Shaping a helical minibinder for a Tuwongella immobilis protein

The binder covers a patch of strands and loops on the carboxypeptidase regulatory-like domain-containing protein of Tuwongella immobilis. Methionines, prolines, valines and a phenylalanine make much of this surface nonpolar, with a glutamine among them and charged residues in the loops. All structures and binding effects described here are computed, and none is measured.

Target sequence: MTRLTAVMLVLVGTLVGCEGKPEMRSEPKPIQGKVSLASGKAPKGVTLSLQPMDNGVPVGMKVGADGSFSGQAIPGKYMFFFTVPEDAKGADRSAAMEGIKLIPEAYRSPKEANVVDVKSGSDIAIEVK

Starting binder, 78 residues: SLLEYIEREFRRVMRLRVSPLMRRIIENQMETFQGAVAELAELERAGAPQGEIEAMREVVRMTSRHLNLRFDEVRRQQ

The two are predicted to dock like this:
Amino acid sequence: MTRLTAVMLVLVGTLVGCEGKPEMRSEPKPIQGKVSLASGKAPKGVTLSLQPMDNGVPVGMKVGADGSFSGQAIPGKYMFFFTVPEDAKGADRSAAMEGIKLIPEAYRSPKEANVVDVKSGSDIAIEVK
Amino acid sequence: SLLEYIEREFRRVMRLRVSPLMRRIIENQMETFQGAVAELAELERAGAPQGEIEAMREVVRMTSRHLNLRFDEVRRQQ
């Protein structure tokens, strides 16, 4: 039961004191934003990948038809890049393969020049030039 | 194992020329990876909810992939 599972996790924390692993259990926050290409087209179907520069956890988010993306991330600085998801199949893979063609090579792997500062509650603007 | 492979690659790569910034990024992600592997083992041992186990598996997978991208970049820069 999901409620019992959640209570059991809380009870373990309270019953055994503060035996947390804070680094691995830091709370990701909701994030959202848009990808803008110089072409004006949205790279629908690709994954926007965030590689942490500090203490974050890697994030992957699918880019929508209007360039929007949403997910959860630990606030901090990330290198951003775009990929075709390794596990994409069928129409999803075909769409991602078309979308990645819109992405310049410089944005297809993590580069120190391509950084975004992820903050809770703020829209993230990713510009691909 | 994935842990042994990544730890071996880490040792090999960190003997090469690695910029201070890239070294910090790799070391931070290595700590995250090792912590995620340890947490996954604990979740599995404790019989945690499958959703929690699957989320931690994803952290392990993503961190290992990002480390491999960094290792490849260091090798290209030699």

At the start, the binder's second helix sets Leu21 and Ile25 against target Met53, while its Arg24 forms a salt bridge with target Asp54. The third helix lays Met62, His66, Leu69 and Arg70 across a surface that includes target Gln51, Pro58, Phe81 and Pro110. Each trial mutates the template, meaning the best design so far, and is compared with it.

1. Problem: What does E42V, in helix 2, do? Solution: Predicted binding is essentially unchanged, so the template stays. Neither glutamate nor valine holds a lasting contact with the target here. The binder settles differently, bringing its Thr63 against target Pro58 and losing the salt bridge from its Arg65 to target Glu86, changes that may offset each other.

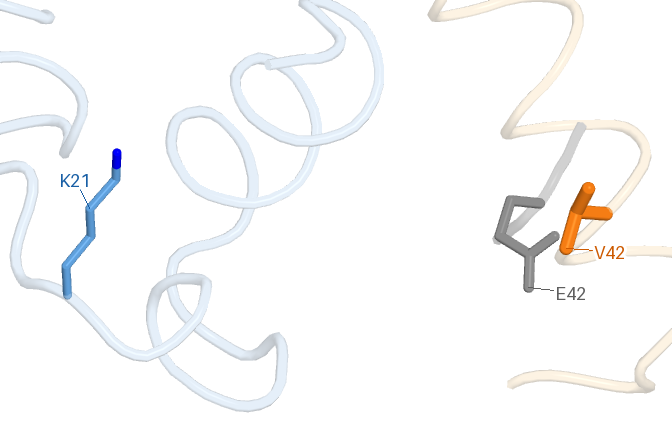
E42V near target Lys21, with the old side chain gray, the new one orange and target residues blue, as in all close-ups. Only one of the repeated predictions is pictured each time, with dashes for its possible hydrogen bonds; a bond that most other predictions lack is treated as absent in the text.

2. Problem: How does L21N, early in helix 2, fare? Solution: Predicted binding is weaker, and the mutation is dropped. Leu21 rests against target Met53 and Glu112, whereas the asparagine variant cannot be placed reliably on the target. A polar amide is probably a poor substitute for leucine beside a methionine.

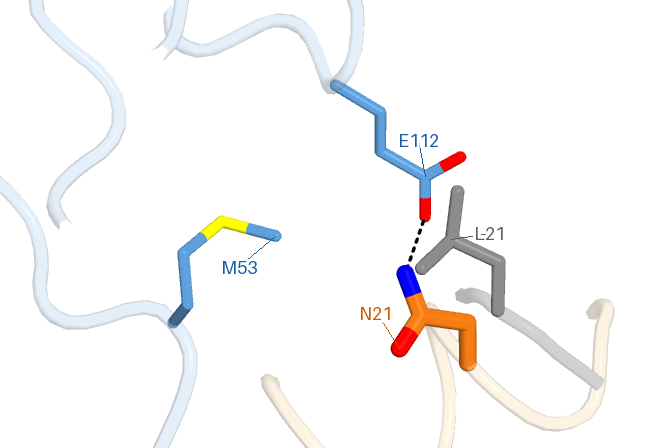
L21N with target Met53 and Glu112.

3. Problem: What follows from R12E+R15G+R65Y? Solution: The variant ranks higher and becomes the template. Positions 12 and 15, in helix 1, have no regular target partner before or after. In helix 3, Arg65 gives up its salt bridge to target Glu86, and the tyrosine only grazes target Thr83. The binder repositions, with its Gln29 now against target Pro58. This trial alone cannot assign the credit.

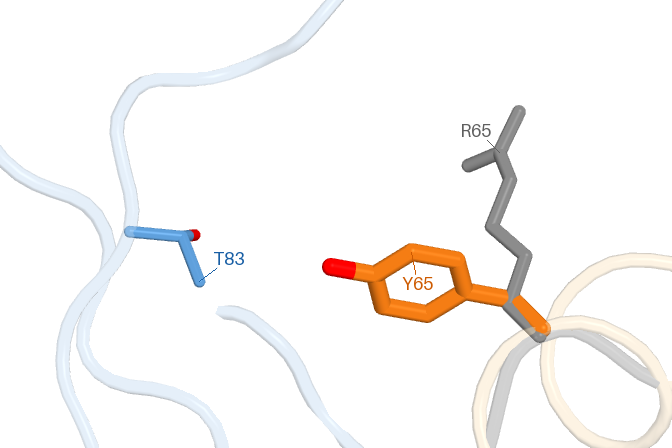
R65Y with target Thr83.

4. Problem: What happens with the reversal Y65R? Solution: It scores below the template, so Tyr65 stays. The arginine brushes target Thr83 and Glu86 without recovering its salt bridge, and binder Gln29 slips from target Pro58 back to Pro52. Tyrosine therefore helps in this background, perhaps through how it seats the binder, since its direct contact is slight.

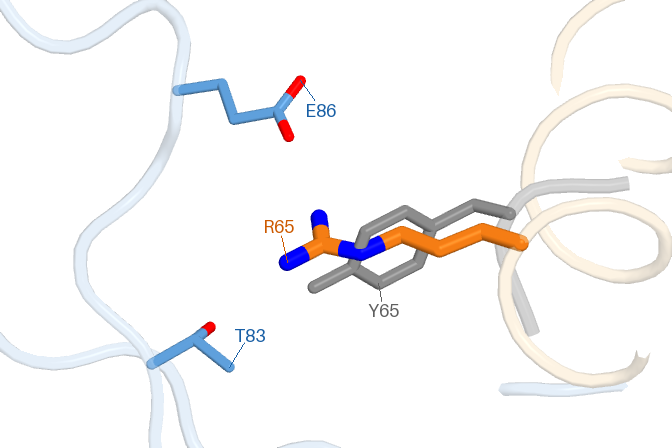
Y65R with target Thr83 and Glu86.

5. Problem: What is the effect of N28I+M62I+H66I? Solution: Predicted binding is greatly reduced, and the set is discarded. In the template, Asn28 skims the target's Met53 to Asn55 loop, Met62 lies on target Pro58 and Val59, and His66 hydrogen-bonds to target Gln51 while touching Pro58 and Phe81. The variant has no dependable bound arrangement. Isoleucine cannot make histidine's side-chain hydrogen bond, a plausible cause, though the mutations are not separated.

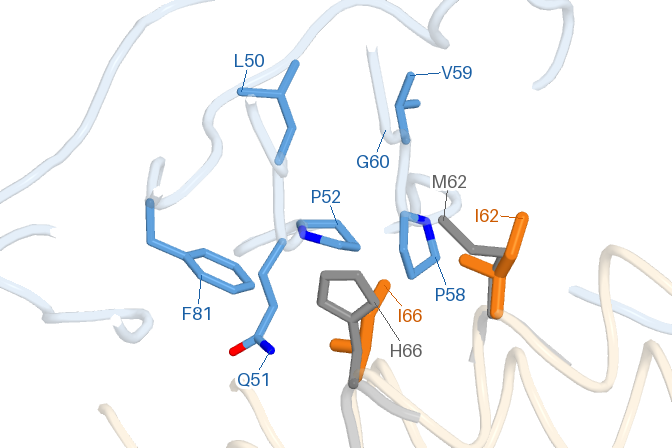
H66I and M62I with target Gln51, Pro58, Val59 and Phe81.

6. Problem: How does A36F, in helix 2, compare? Solution: This is expected to be a much weaker binder and is not kept. Ala36 makes no sustained target contact, yet with phenylalanine the binder's placement becomes uncertain. Lost contacts cannot explain that; the large ring may crowd the helices or the nearby target.

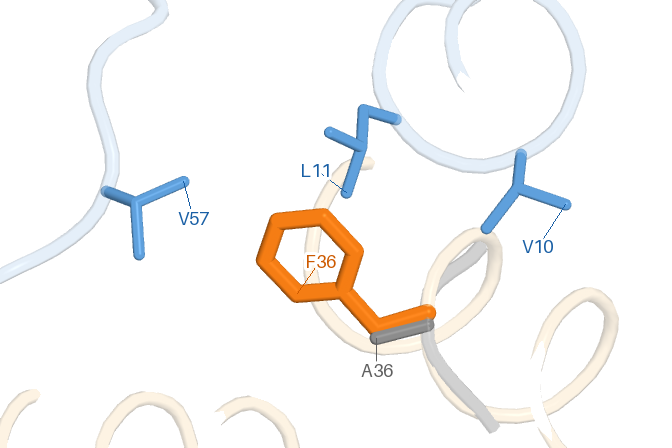
A36F with target Val10, Leu11 and Val57.

7. Problem: What comes of R24A, in helix 2? Solution: The variant ranks far lower, and Arg24 remains. Its initial salt bridge to target Asp54 is not a persistent feature of this template, so the contacts do not explain why the alanine variant docks unreliably. A looser attraction to that acidic residue may matter.

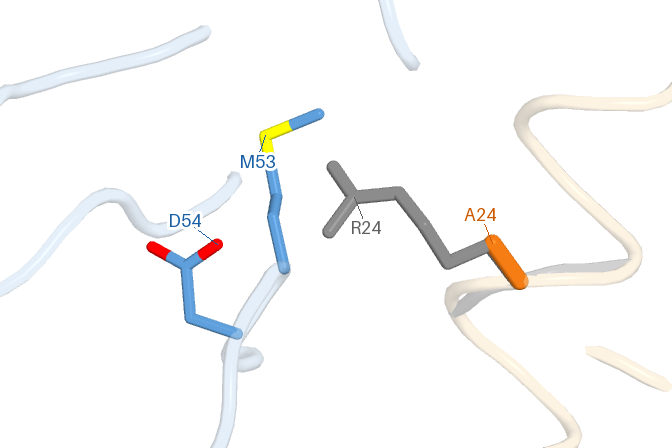
R24A with target Met53 and Asp54.

8. Problem: Where does A38E, in helix 2, leave the design? Solution: Predicted binding is reduced, and the template is retained. Both alanine and glutamate stay clear of the target, so the interface offers no explanation. Any cost may arise within the binder, where alanine is an especially good helix former.

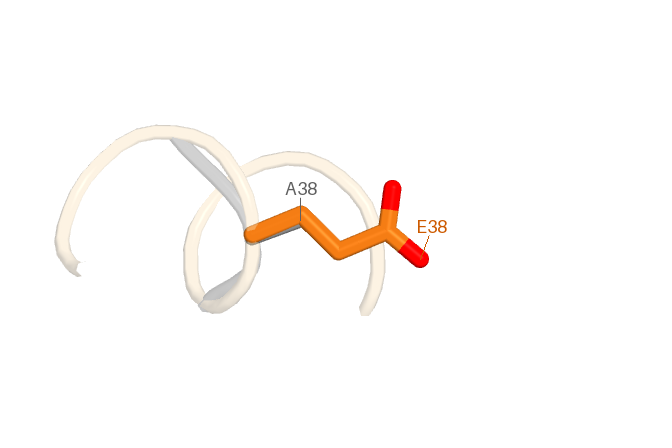
A38E, with no target residue near enough to draw.

9. Problem: What does R24E+M56L+T63S bring? Solution: It scores far below the template and is set aside, with no trustworthy complex emerging. Of the original residues, only Thr63 consistently meets the target, at Pro58, and serine lacks its methyl group. Glu24 could also repel target Asp54. Because R24A alone is costly, losing the arginine is a reasonable suspect, though not isolated here.

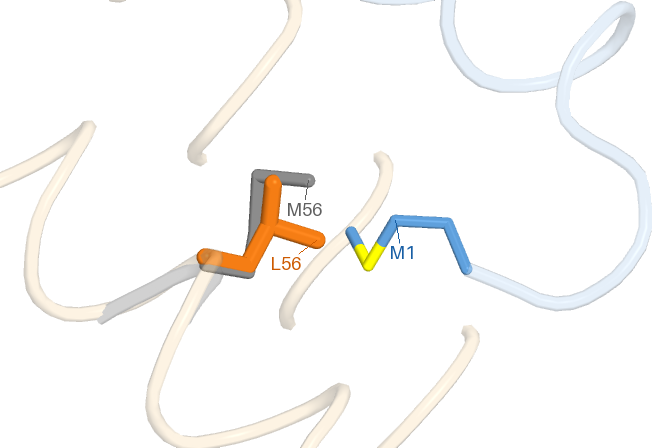
M56L with target Met1.

10. Problem: How does N28L+L69I+R70K turn out? Solution: Predicted binding is much weaker, so none is adopted. Asn28 touches the target only lightly, but Leu69 leans on target Phe81 and Pro110, and Arg70 hydrogen-bonds to target Gln51 and the Pro110 backbone while reaching Met79. The variant finds no convincing position. Even conservative swaps alter branching and reach, but which mutation is responsible is unknown.

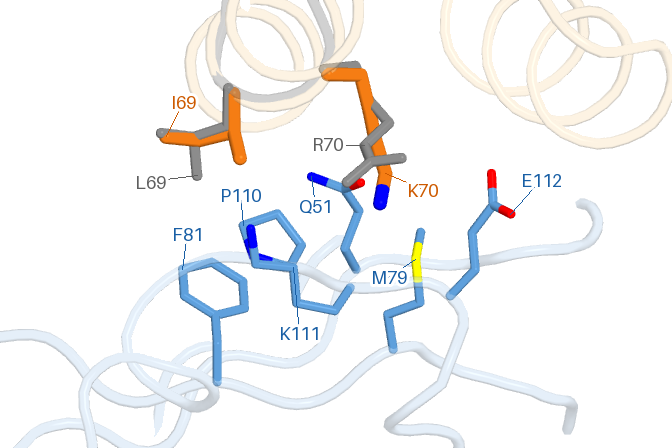
R70K and L69I with target Gln51, Met79, Phe81 and Pro110.

11. Problem: What results from E31R+L43I+T63A? Solution: The design ranks lower and is not carried forward. Arg31 gains a hydrogen bond to target Asn55 that glutamate lacks, while Ala63 loses threonine's contact with target Pro58. Position 43 stays out of the interface. The binder also moves, bringing its Asp72 near target Glu86. That repulsion and the lost contact may outweigh the new bond.

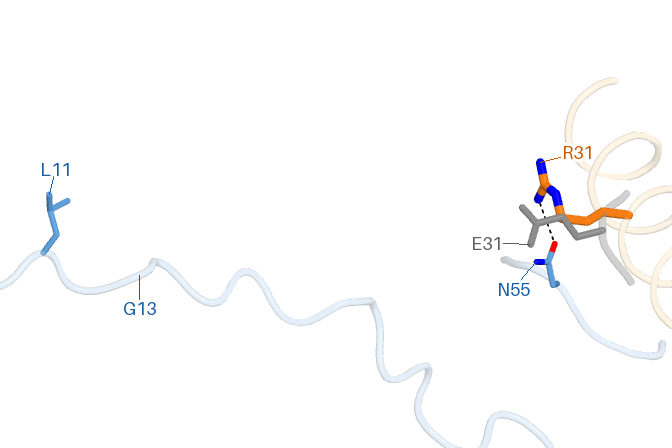
E31R with target Leu11, Gly13 and Asn55.

12. Problem: What does L21I do in helix 2? Solution: The variant is expected to be a far weaker binder, and Leu21 is kept. Leucine fits against target Met53 and Glu112, but its isomer yields no well-defined complex. With asparagine also unfavorable, the position seems to need leucine's shape as well as its nonpolar character.

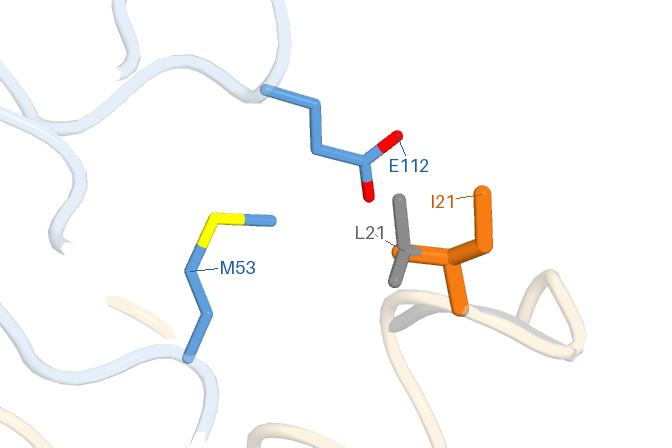
L21I with target Met53 and Glu112.

13. Problem: How does A36R+V59I+R76P perform? Solution: Predicted binding is sharply reduced, and the template stands. Val59 sits against target Val57, while Ala36 and Arg76 have no regular partner, and the variant's docking is unresolved. Arginine adds bulk at position 36, as phenylalanine does, isoleucine enlarges a contact residue, and proline may disrupt the end of helix 3. Any of these could contribute.

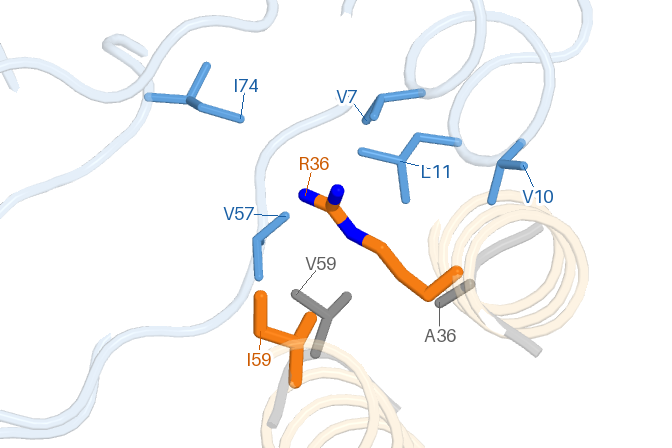
V59I and A36R with target Val7, Val10, Leu11 and Val57.

14. Problem: What is the outcome of E31L+G35P+E52F? Solution: It scores below the template and is left behind. None of the original residues holds onto the target, and among the new ones only Leu31 makes a faint contact, with target Asn55. As the binder shifts, its Met62 also reaches target Val57. These gains do not explain the decline; proline may strain helix 2.

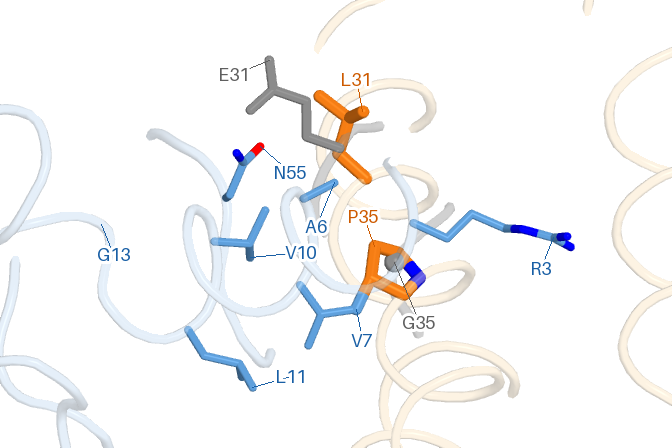
G35P and E31L with target Val7, Val10, Leu11 and Asn55.

15. Problem: What happens with G35D+E52I+Y65F? Solution: The variant ranks much lower and is not kept. Gly35 and Glu52 have no stable target contacts, Tyr65 just brushes target Thr83, and the variant cannot be positioned with confidence. Losing the tyrosine hydroxyl could matter, but so could either other mutation, and the contacts do not decide between them.

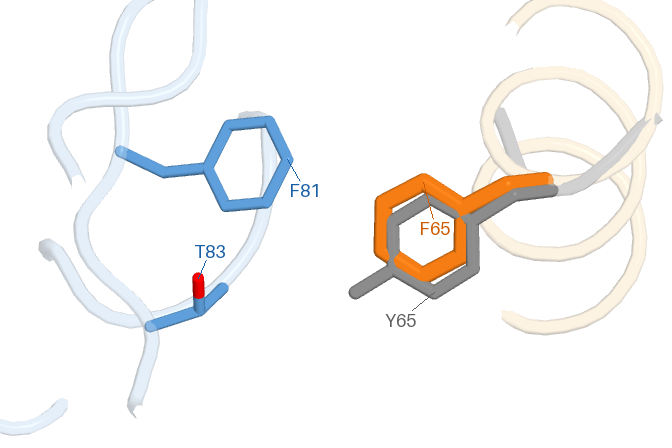
Y65F with target Phe81 and Thr83.

16. Problem: What follows from R70L, in helix 3? Solution: Predicted binding is much stronger, and this becomes the template. Leucine keeps arginine's contact with target Gln51 and Pro110 but gives up its hydrogen bonds and its reach to Met79. The binder resettles, so that its Met22 meets target Met79 and Glu112 and its Ser19 hydrogen-bonds to Glu112. A shorter, nonpolar side chain probably avoids burying a charge and lets helix 2 approach.

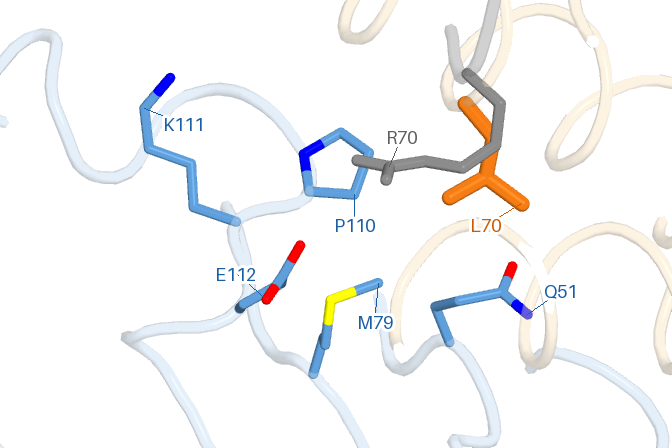
R70L with target Gln51, Met79, Pro110 and Glu112.

17. Problem: What does E39R+E44R+A46R, in helix 2, change? Solution: Predicted binding is about the same, and the template stays. None of these positions engages the target consistently, before or after, which probably explains why so large a change in charge matters so little.

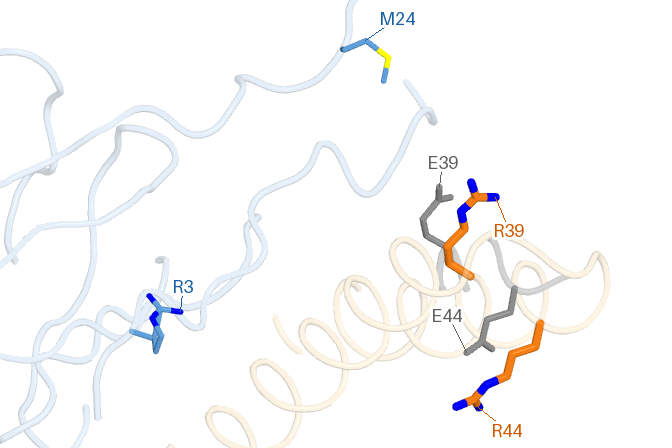
E39R and E44R with target Arg3 and Met24.

The best design overall comes from trial 16. It carries R12E+R15G+R65Y+R70L, ranks far above the starting binder and has a confidently predicted interface.

Final sequence: SLLEYIEREFREVMGLRVSPLMRRIIENQMETFQGAVAELAELERAGAPQGEIEAMREVVRMTSYHLNLLFDEVRRQQ

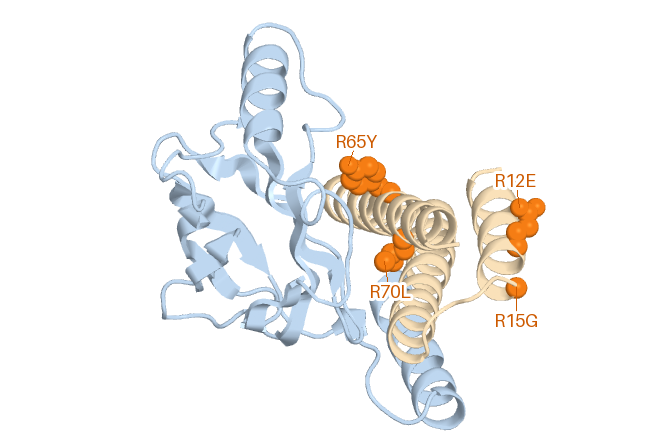
The whole final complex, with the target pale blue, the binder pale orange and side chains that differ from the start as orange spheres.

For this target, the predictions favor nonpolar side chains of particular shapes at the center. Binder Leu21, Met22 and Ile25 cover target Met53 and Met79, with leucine preferred over asparagine or isoleucine at 21. Binder Val59, Met62 and Gln29 cover the target's Val57 to Val59 stretch. Leu69 meets target Phe81 and Pro110, and position 70 does much better with leucine than arginine against Gln51 and Pro110. His66 supplies a ring beside target Phe81 and a hydrogen bond to Gln51, although it is never mutated alone.

Polar groups line the rim of the final model. Binder Ser19 hydrogen-bonds to target Glu112, Arg61 pairs with target Glu86, and Glu73 pairs with target Lys111. Glu73 and Arg76 also hydrogen-bond to target Ser109, though Arg76 sits near the like charge of Lys111. Position 65, which ends up against target Glu86, favors tyrosine over arginine.

The predictions argue against removing Arg24, adding bulk at Ala36 or placing glutamate at 38, even though none of these positions holds a lasting target contact when tested. Helix prolines appear only in unfavorable combinations and warrant caution. Altering charge at positions 39, 42, 44 and 46 brings no predicted gain.